Target: HIT family protein from Spirochaetia

Target sequence: MTAEYESPFTSTPAFAENLHARAIRDRFPVAPGHSLIISRRIVSRYDALHAEEKRSMWDLVDKVLDLLKEETGATDFNIGINMGPAAGQTVWHVHIHVIPRNAGDVEDPRGGVRGVIAEKQKYQDAEE

Starting minibinder sequence: MLTEEEFRELIEEFKREGITFSPEEQRRMFRVIQSSLAYARAQGLPVDKELIRLLMELQVPDPP

In silico complex, binder last:
């Protein structure tokens, strides 16, 4: 990422943070408590993070999971990263999505993150 | 590229929705948008009003 990129996440207040990471609320939540863990350094791709930055981000994920369990009552989560435009990344500042899930929030959640390819979320792939 | 005129039109759209920004917030917002559009072009992605509006909405303060 170039030094000229200015992240839209930087001005959002953090509700938790550590040495190399900040936790913010997703502006377009798909579920109550949907949060983002972002790196303090503005870097677009997860694979461009330094090892200590990755550790900070995942440590903060752990803390955020505890906070969200208390806040929302959820014990189930999807955790994921959109790395690159083909994966749907639109903000060029690496962020980990933490999405609380509750029983009944969708009719059939089986497959989980396989749903990035919506037609293949379920493990069924053939019919006549 | 987003022109200053186009940006002002978008600011007025937000104002009609009840959302206003200080002059400092507008300057920062304009810089964020311009850098994001430059990055999108470098990645070969389309630049359109939908992306610009998304970037503006991301900078609206969180609700209480």
């Amino acid at each position: 990422m170039t030094a000229e990129y200015e992240s839209p996440f930087t001005s959002t207040p953090a509700f938790a943070e550590n040495l190399h990471a900040r936790a913010i609320r997703d502006r377009f939540p798909v579920a109550p408590g949907h949060s983002l863990i972002i790196s303090r350094r503005i870097v677009s791709r997860y694979d461009a993070l330094h090892a200590e930055e990755k550790r900070s981000m995942w440590d903060l994920v752990d803390k955020v999971l505890d906070l969200l369990k208390e806040e929302t009552g959820a014990t189930d989560f999807n955790i994921g990263i959109n790395m690159g435009p083909a994966a749907g990344q639109t903000v060029w500042h690496v962020h980990i999505h933490v999405i609380p899930r509750n029983a009944g929030d969708v009719e059939d959640p089986r497959g989980g993150v396989r749903g990035v390819i919506a037609e293949k979320q379920k493990y069924q792939d053939a019919e006549e | 590229m987003l022109t200053e005129e186009e940006f002002r039109e978008l600011i007025e759209e937000f104002k009609r929705e009840g959302i206003t920004f200080s002059p400092e917030e507008q300057r920062r917002m304009f810089r964020v948008i311009q850098s994001s559009l430059a990055y999108a072009r470098a990645q070969g992605l389309p630049v359109d009003k939908e992306l610009i509006r998304l970037l503006m909405e991301l900078q609206v303060p969180d609700p209480p």

All structures and effects on binding here are computational predictions, not measurements.

## Trial 1

What affinity change is expected from the binder mutations S35T/S36G?

Prediction: A decrease. In the binder's second helix, S35 packs on target Y5 and hydrogen-bonds to the backbone of target E6, while S36 only grazes them. The variant has no reliable docked position. Branched threonine and flexible glycine could each unsettle the helix. The starting design remains the current lead.

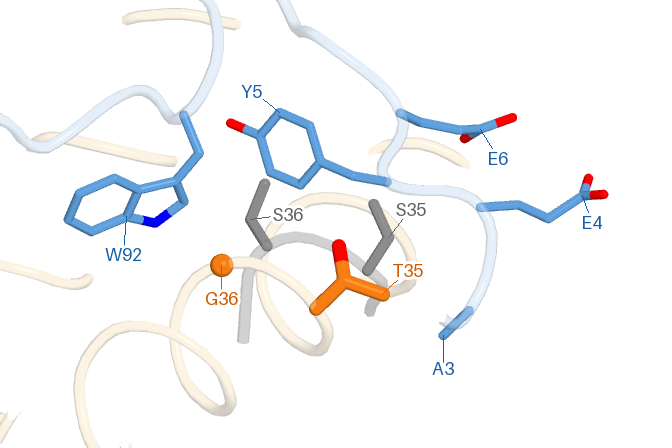
S35T/S36G near target Y5 and E6, with old side chains gray, new ones orange and target residues blue. Here and below, any dashes link polar atoms that lie close in one sampled model; some don't hold up in repeat predictions, and the text doesn't count them.

## Trial 2

Would one anticipate V32Y/Y39M/L58W to bind less well than the current lead?

Prediction: Yes, weaker binding is anticipated. Binder V32 and L58, from the second and third helices, both rest on target P8. Binder Y39 packs on target Y5 and W92 and hydrogen-bonds to target S44. The variant cannot be placed confidently, perhaps because large rings crowd the proline or because methionine lacks tyrosine's ring and hydroxyl.

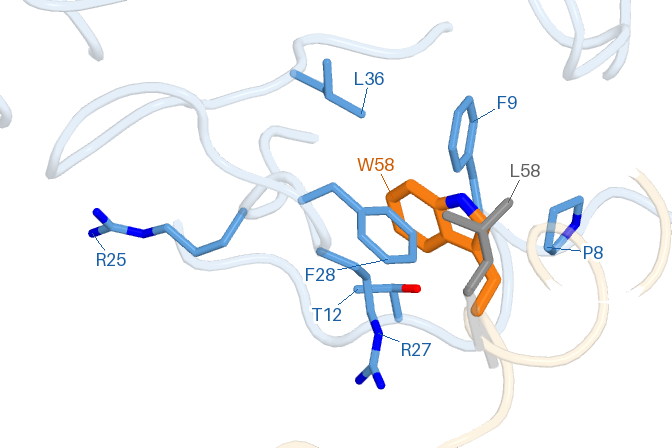
L58W with target P8, F9, R27 and F28.

## Trial 3

What is the effect of R28V/Y39L on binding?

Prediction: Negative. Binder R28, in the second helix, only brushes target S7, T10 and S11, so the likelier cost is losing Y39's aromatic packing and hydrogen bond. That is an inference, since the mutations come together and no dependable complex emerges.

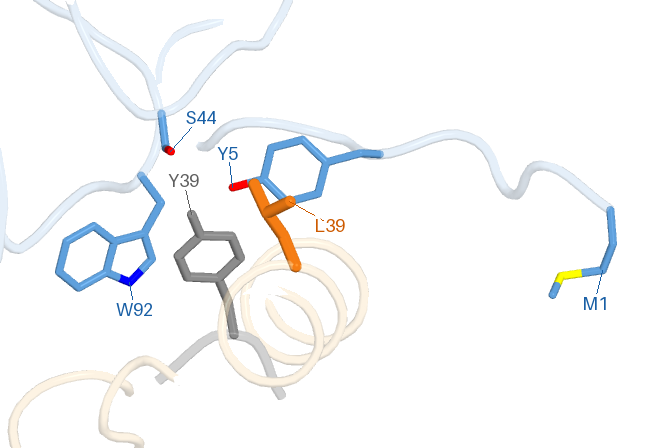
Y39L with target Y5, S44 and W92.

## Trial 4

How does V32H/L55T alter the interaction with the target?

Prediction: It is diminished. Binder V32 lies against target P8, which L55 just reaches from the third helix. The variant's docking is uncertain. More polar side chains may be poorer partners for the nonpolar proline ring.

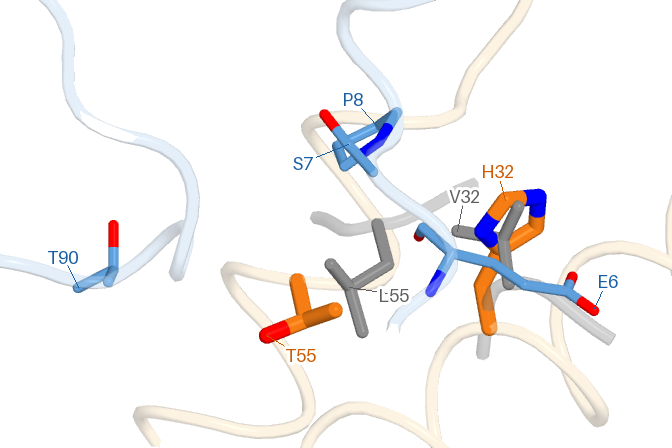
V32H/L55T near target S7, P8 and T90.

## Trial 5

What affinity change is expected for V32R/S36Y?

Prediction: A decrease. A long, charged arginine replaces the valine against target P8, and a bulky ring replaces the serine skimming target Y5 and E6. Either might fit poorly, but without a trustworthy complex the cause stays open.

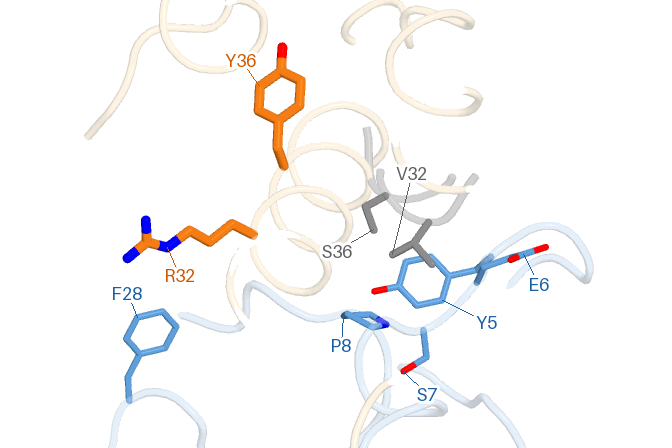
V32R/S36Y laid onto the earlier design's pose, near target Y5, E6 and P8.

## Trial 6

Should L54K/L58V bind less well than the current lead?

Prediction: Yes, weaker binding is expected. Both third-helix leucines pack on target F28, and L58 also meets target P8 and R27. The variant finds no convincing position. Lysine brings charge to a hydrophobic contact and valine has less reach, though neither can be blamed individually.

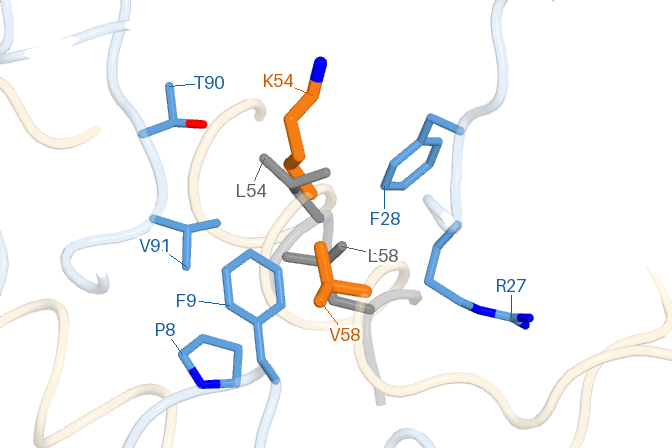
L54K/L58V around target P8, R27 and F28.

## Trial 7

How does S36D/L45V affect binding?

Prediction: Negative. Binder L45, in the loop after the second helix, covers target P85 and W92, and valine may fall short of them. Aspartate at 36 would also put negative charge near target E6. Both ideas are tentative, as the modelled arrangement is unreliable.

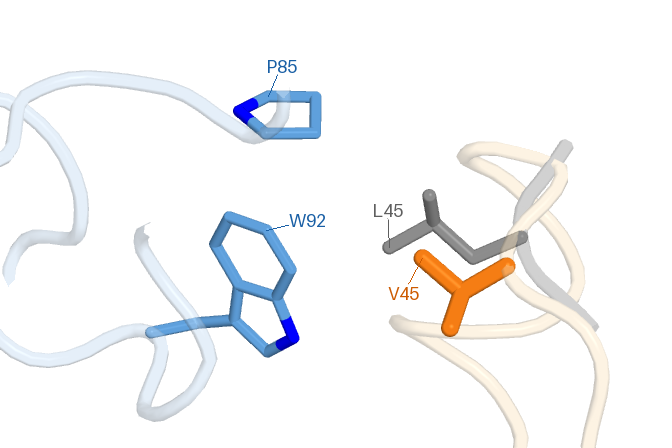
L45V laid onto the earlier design's pose, beside target P85 and W92.

## Trial 8

How does R31K alter the interaction?

Prediction: It is diminished. Binder R31, in the second helix, forms a salt bridge with target E6. Lysine keeps the charge, yet the variant no longer docks with confidence. This suggests that arginine's reach or its broad, hydrogen-bonding guanidinium group matters too.

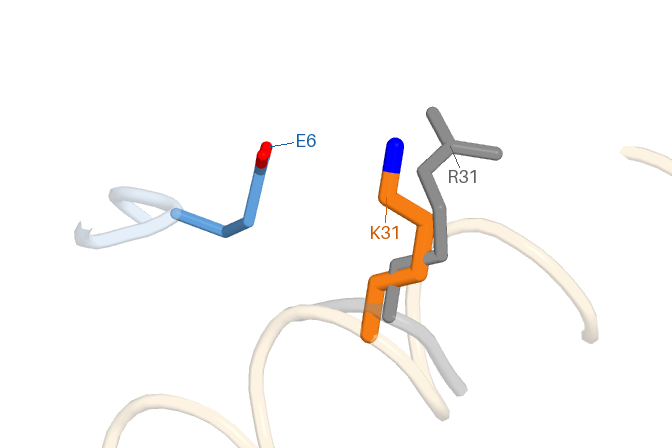
R31K beside target E6.

## Trial 9

What affinity change is expected for E57S/D62F?

Prediction: None to speak of. Serine at third-helix position 57 still packs on target F28, but the backbone hydrogen bond to target R27 disappears. In the binder's tail, D62 hardly reaches target R27, whereas F62 packs on target T12, R25 and R27. Gain and loss may cancel, and the current lead is unchanged.

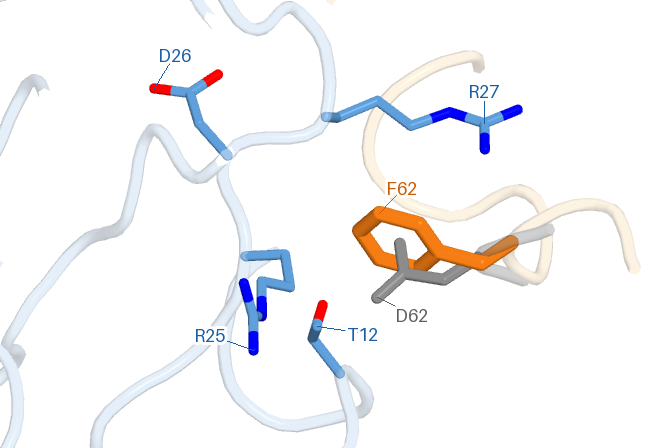
D62F with target T12, R25 and R27.

## Trial 10

Would one anticipate weaker binding from L58F?

Prediction: Yes, weaker binding is anticipated. Binder L58 nestles among target P8, R27 and F28, and phenylalanine alone is enough to make the docking doubtful. A rigid ring probably fits this space badly, consistent with the earlier variant containing L58W.

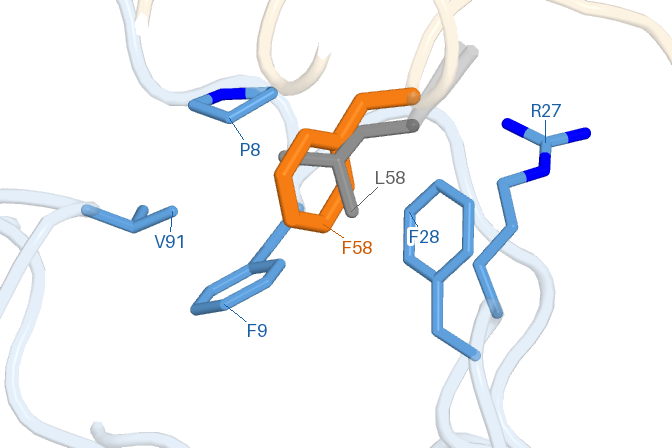
L58F among target P8, F9, R27 and F28.

## Trial 11

What is the effect of R31Q/V32A on binding?

Prediction: Negative. Neutral glutamine cannot form R31's salt bridge with target E6, and alanine offers target P8 less surface than valine. No secure placement results. Given R31K, losing the arginine might be explanation enough.

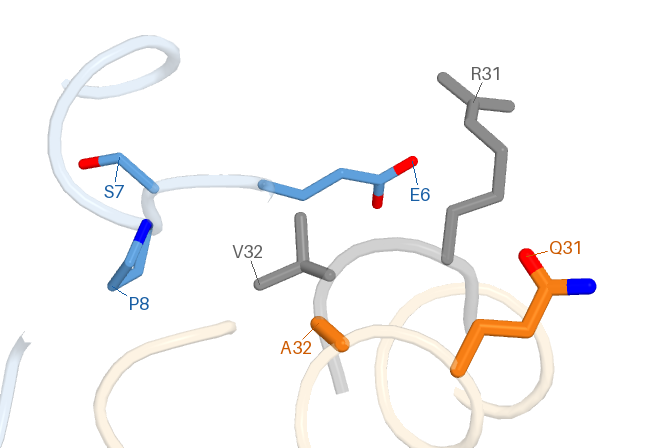
R31Q/V32A near target E6, S7 and P8.

## Trial 12

How does L54F/L58F alter the interaction?

Prediction: It is diminished. Rings replace both leucines against target F28, and the complex is again poorly defined. L58F is already unfavorable by itself, so this shows only that L54F does not rescue it.

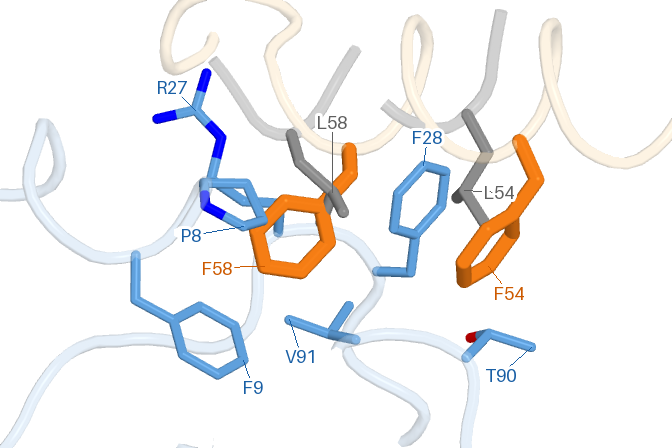
L54F/L58F around target P8, F28 and V91.

## Trial 13

What affinity change is expected for S36H/E57L/L58M?

Prediction: An increase. Where binder S36 made only glancing contact, H36 packs on and hydrogen-bonds to target Y5 and W92, plausibly because histidine combines a flat ring with polar nitrogens. L57 keeps the backbone hydrogen bond to target R27 and gives target F28 a nonpolar partner. M58 retains target P8 and F28 but trades R27 for V91.

Elsewhere, binder L51 gains packing on target T90, and binder S35 packs on target E6 and hydrogen-bonds to the target's E4 backbone. The credit cannot be divided, and all three mutations enter the current lead.

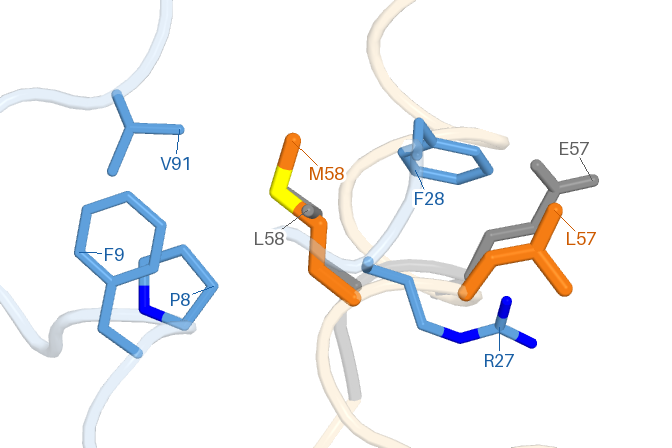
E57L/L58M with target P8, R27, F28 and V91.

## Trial 14

Should S35K/L54A/M58A bind less well than the current lead?

Prediction: Yes, much weaker binding is expected. Binder S35 hydrogen-bonds to the target backbone at E4 and E6, a close approach that lysine may not manage. The alanines strip away most of the hydrophobic surface that L54 and M58 present to target F28. The variant has no credible docking, and the current lead stands.

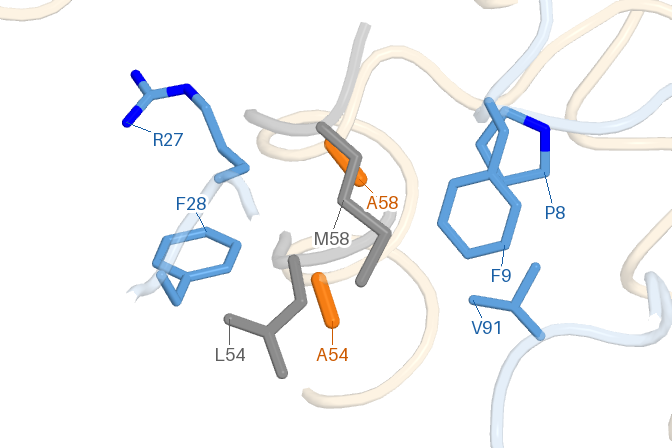
L54A/M58A laid onto the earlier design's pose, near target P8, F28 and V91.

## Trial 15

What does L55Y do for binding?

Prediction: Positive, and strongly so. Binder L55 packs only on target P8. Tyrosine keeps that contact, extends to target T90 and V91, and hydrogen-bonds to the T90 backbone. A ring tipped with a hydroxyl seems well suited to spanning these loops.

Binder H36 also gains packing on target S7 and P8 and a hydrogen bond to the E6 backbone. Binder R28 and V32 lose their packing on target S11 and P8, respectively, and binder S35 loses its bond to target E4. L55Y joins the current lead.

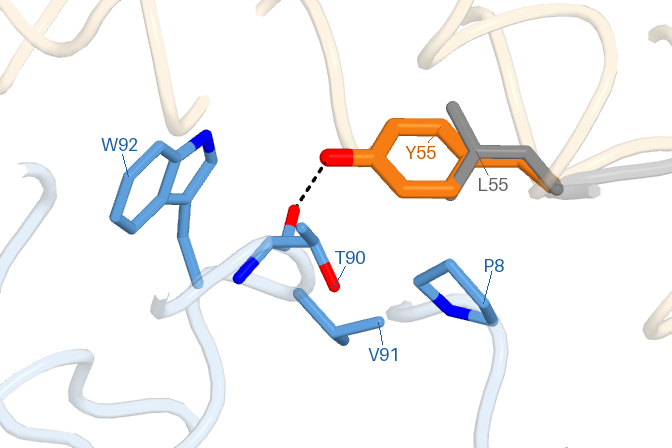
L55Y with target P8, T90, V91 and W92.

## Trial 16

How does M58V/D62A alter the interaction?

Prediction: It is enhanced. Binder M58 touches target P8, R27, F28 and V91, whereas V58 packs on just P8 and F9. A62 still packs on target R27 but gives up the salt bridge D62 makes in the current lead. Binder Y39 and Q59 also lose contacts with target I42 and the P8 backbone, respectively.

These losses do not explain the gain, but a small repositioning might: binder V32 now meets target S7, binder L54 meets target T90, and binder Y55 hydrogen-bonds to target W92. Valine at 58 accompanied a predicted decline in trial 6, so its surroundings or that trial's L54K may account for the difference. Both mutations are carried forward.

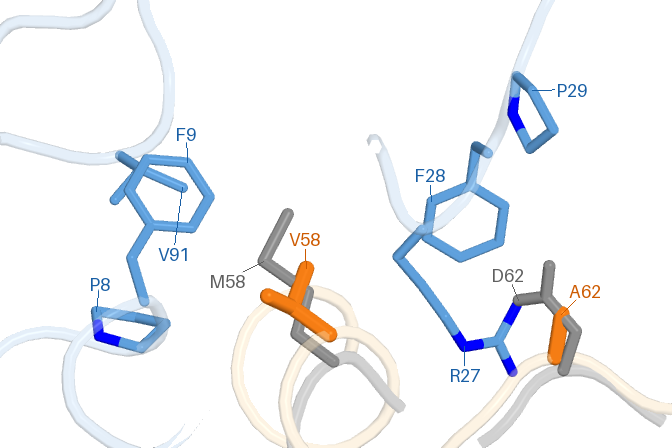
M58V/D62A with target P8, F9, R27 and F28.

## Trial 17

What affinity change is expected for L57V?

Prediction: A decrease. Valine preserves the packing on target F28 and the backbone hydrogen bond to target R27, but binder L54 loses touch with target T90. A beta-branched residue may shift the third helix slightly, though the contacts offer only this hint. L57 stays.

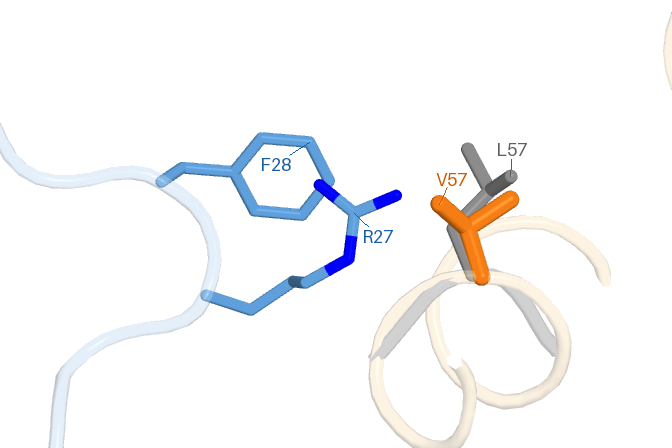
L57V beside target R27 and F28.

## What the target wants

The best design comes from trial 16. It differs from the start by S36H/L55Y/E57L/L58V/D62A and is predicted to bind far better, with a confidently modelled interface.

Final sequence: MLTEEEFRELIEEFKREGITFSPEEQRRMFRVIQSHLAYARAQGLPVDKELIRLYMLVQVPAPP

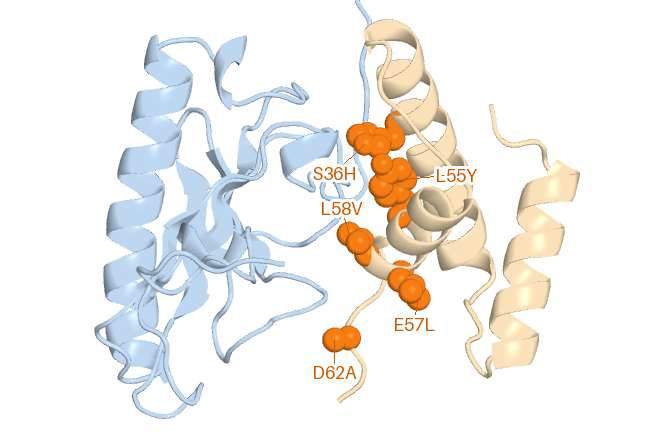
The final complex, with the target pale blue, the binder pale orange and side chains that differ from the start as orange spheres.

Along the binder's second helix, the predictions favor R31 for the salt bridge to target E6, with small V32 and S35 lying against the target's N-terminal loop. H36 and Y39 supply rings that both pack and hydrogen-bond around target W92, which binder L45 and P46 also cover.

On the third helix, the clearest predicted gain is Y55, linking target P8 to T90, V91 and W92. Leucines at binder positions 54 and 57 suit target F28, and position 58 favors a nonaromatic hydrophobic side chain against target P8, valine in the final setting. The tail needs no salt bridge to target R27.

The predictions argue against lysine at binder position 31, phenylalanine at 58 and valine at 57, each tested alone. Replacing V32, S35, Y39, L45 or L54 also looks risky, although that evidence comes only from combined mutations.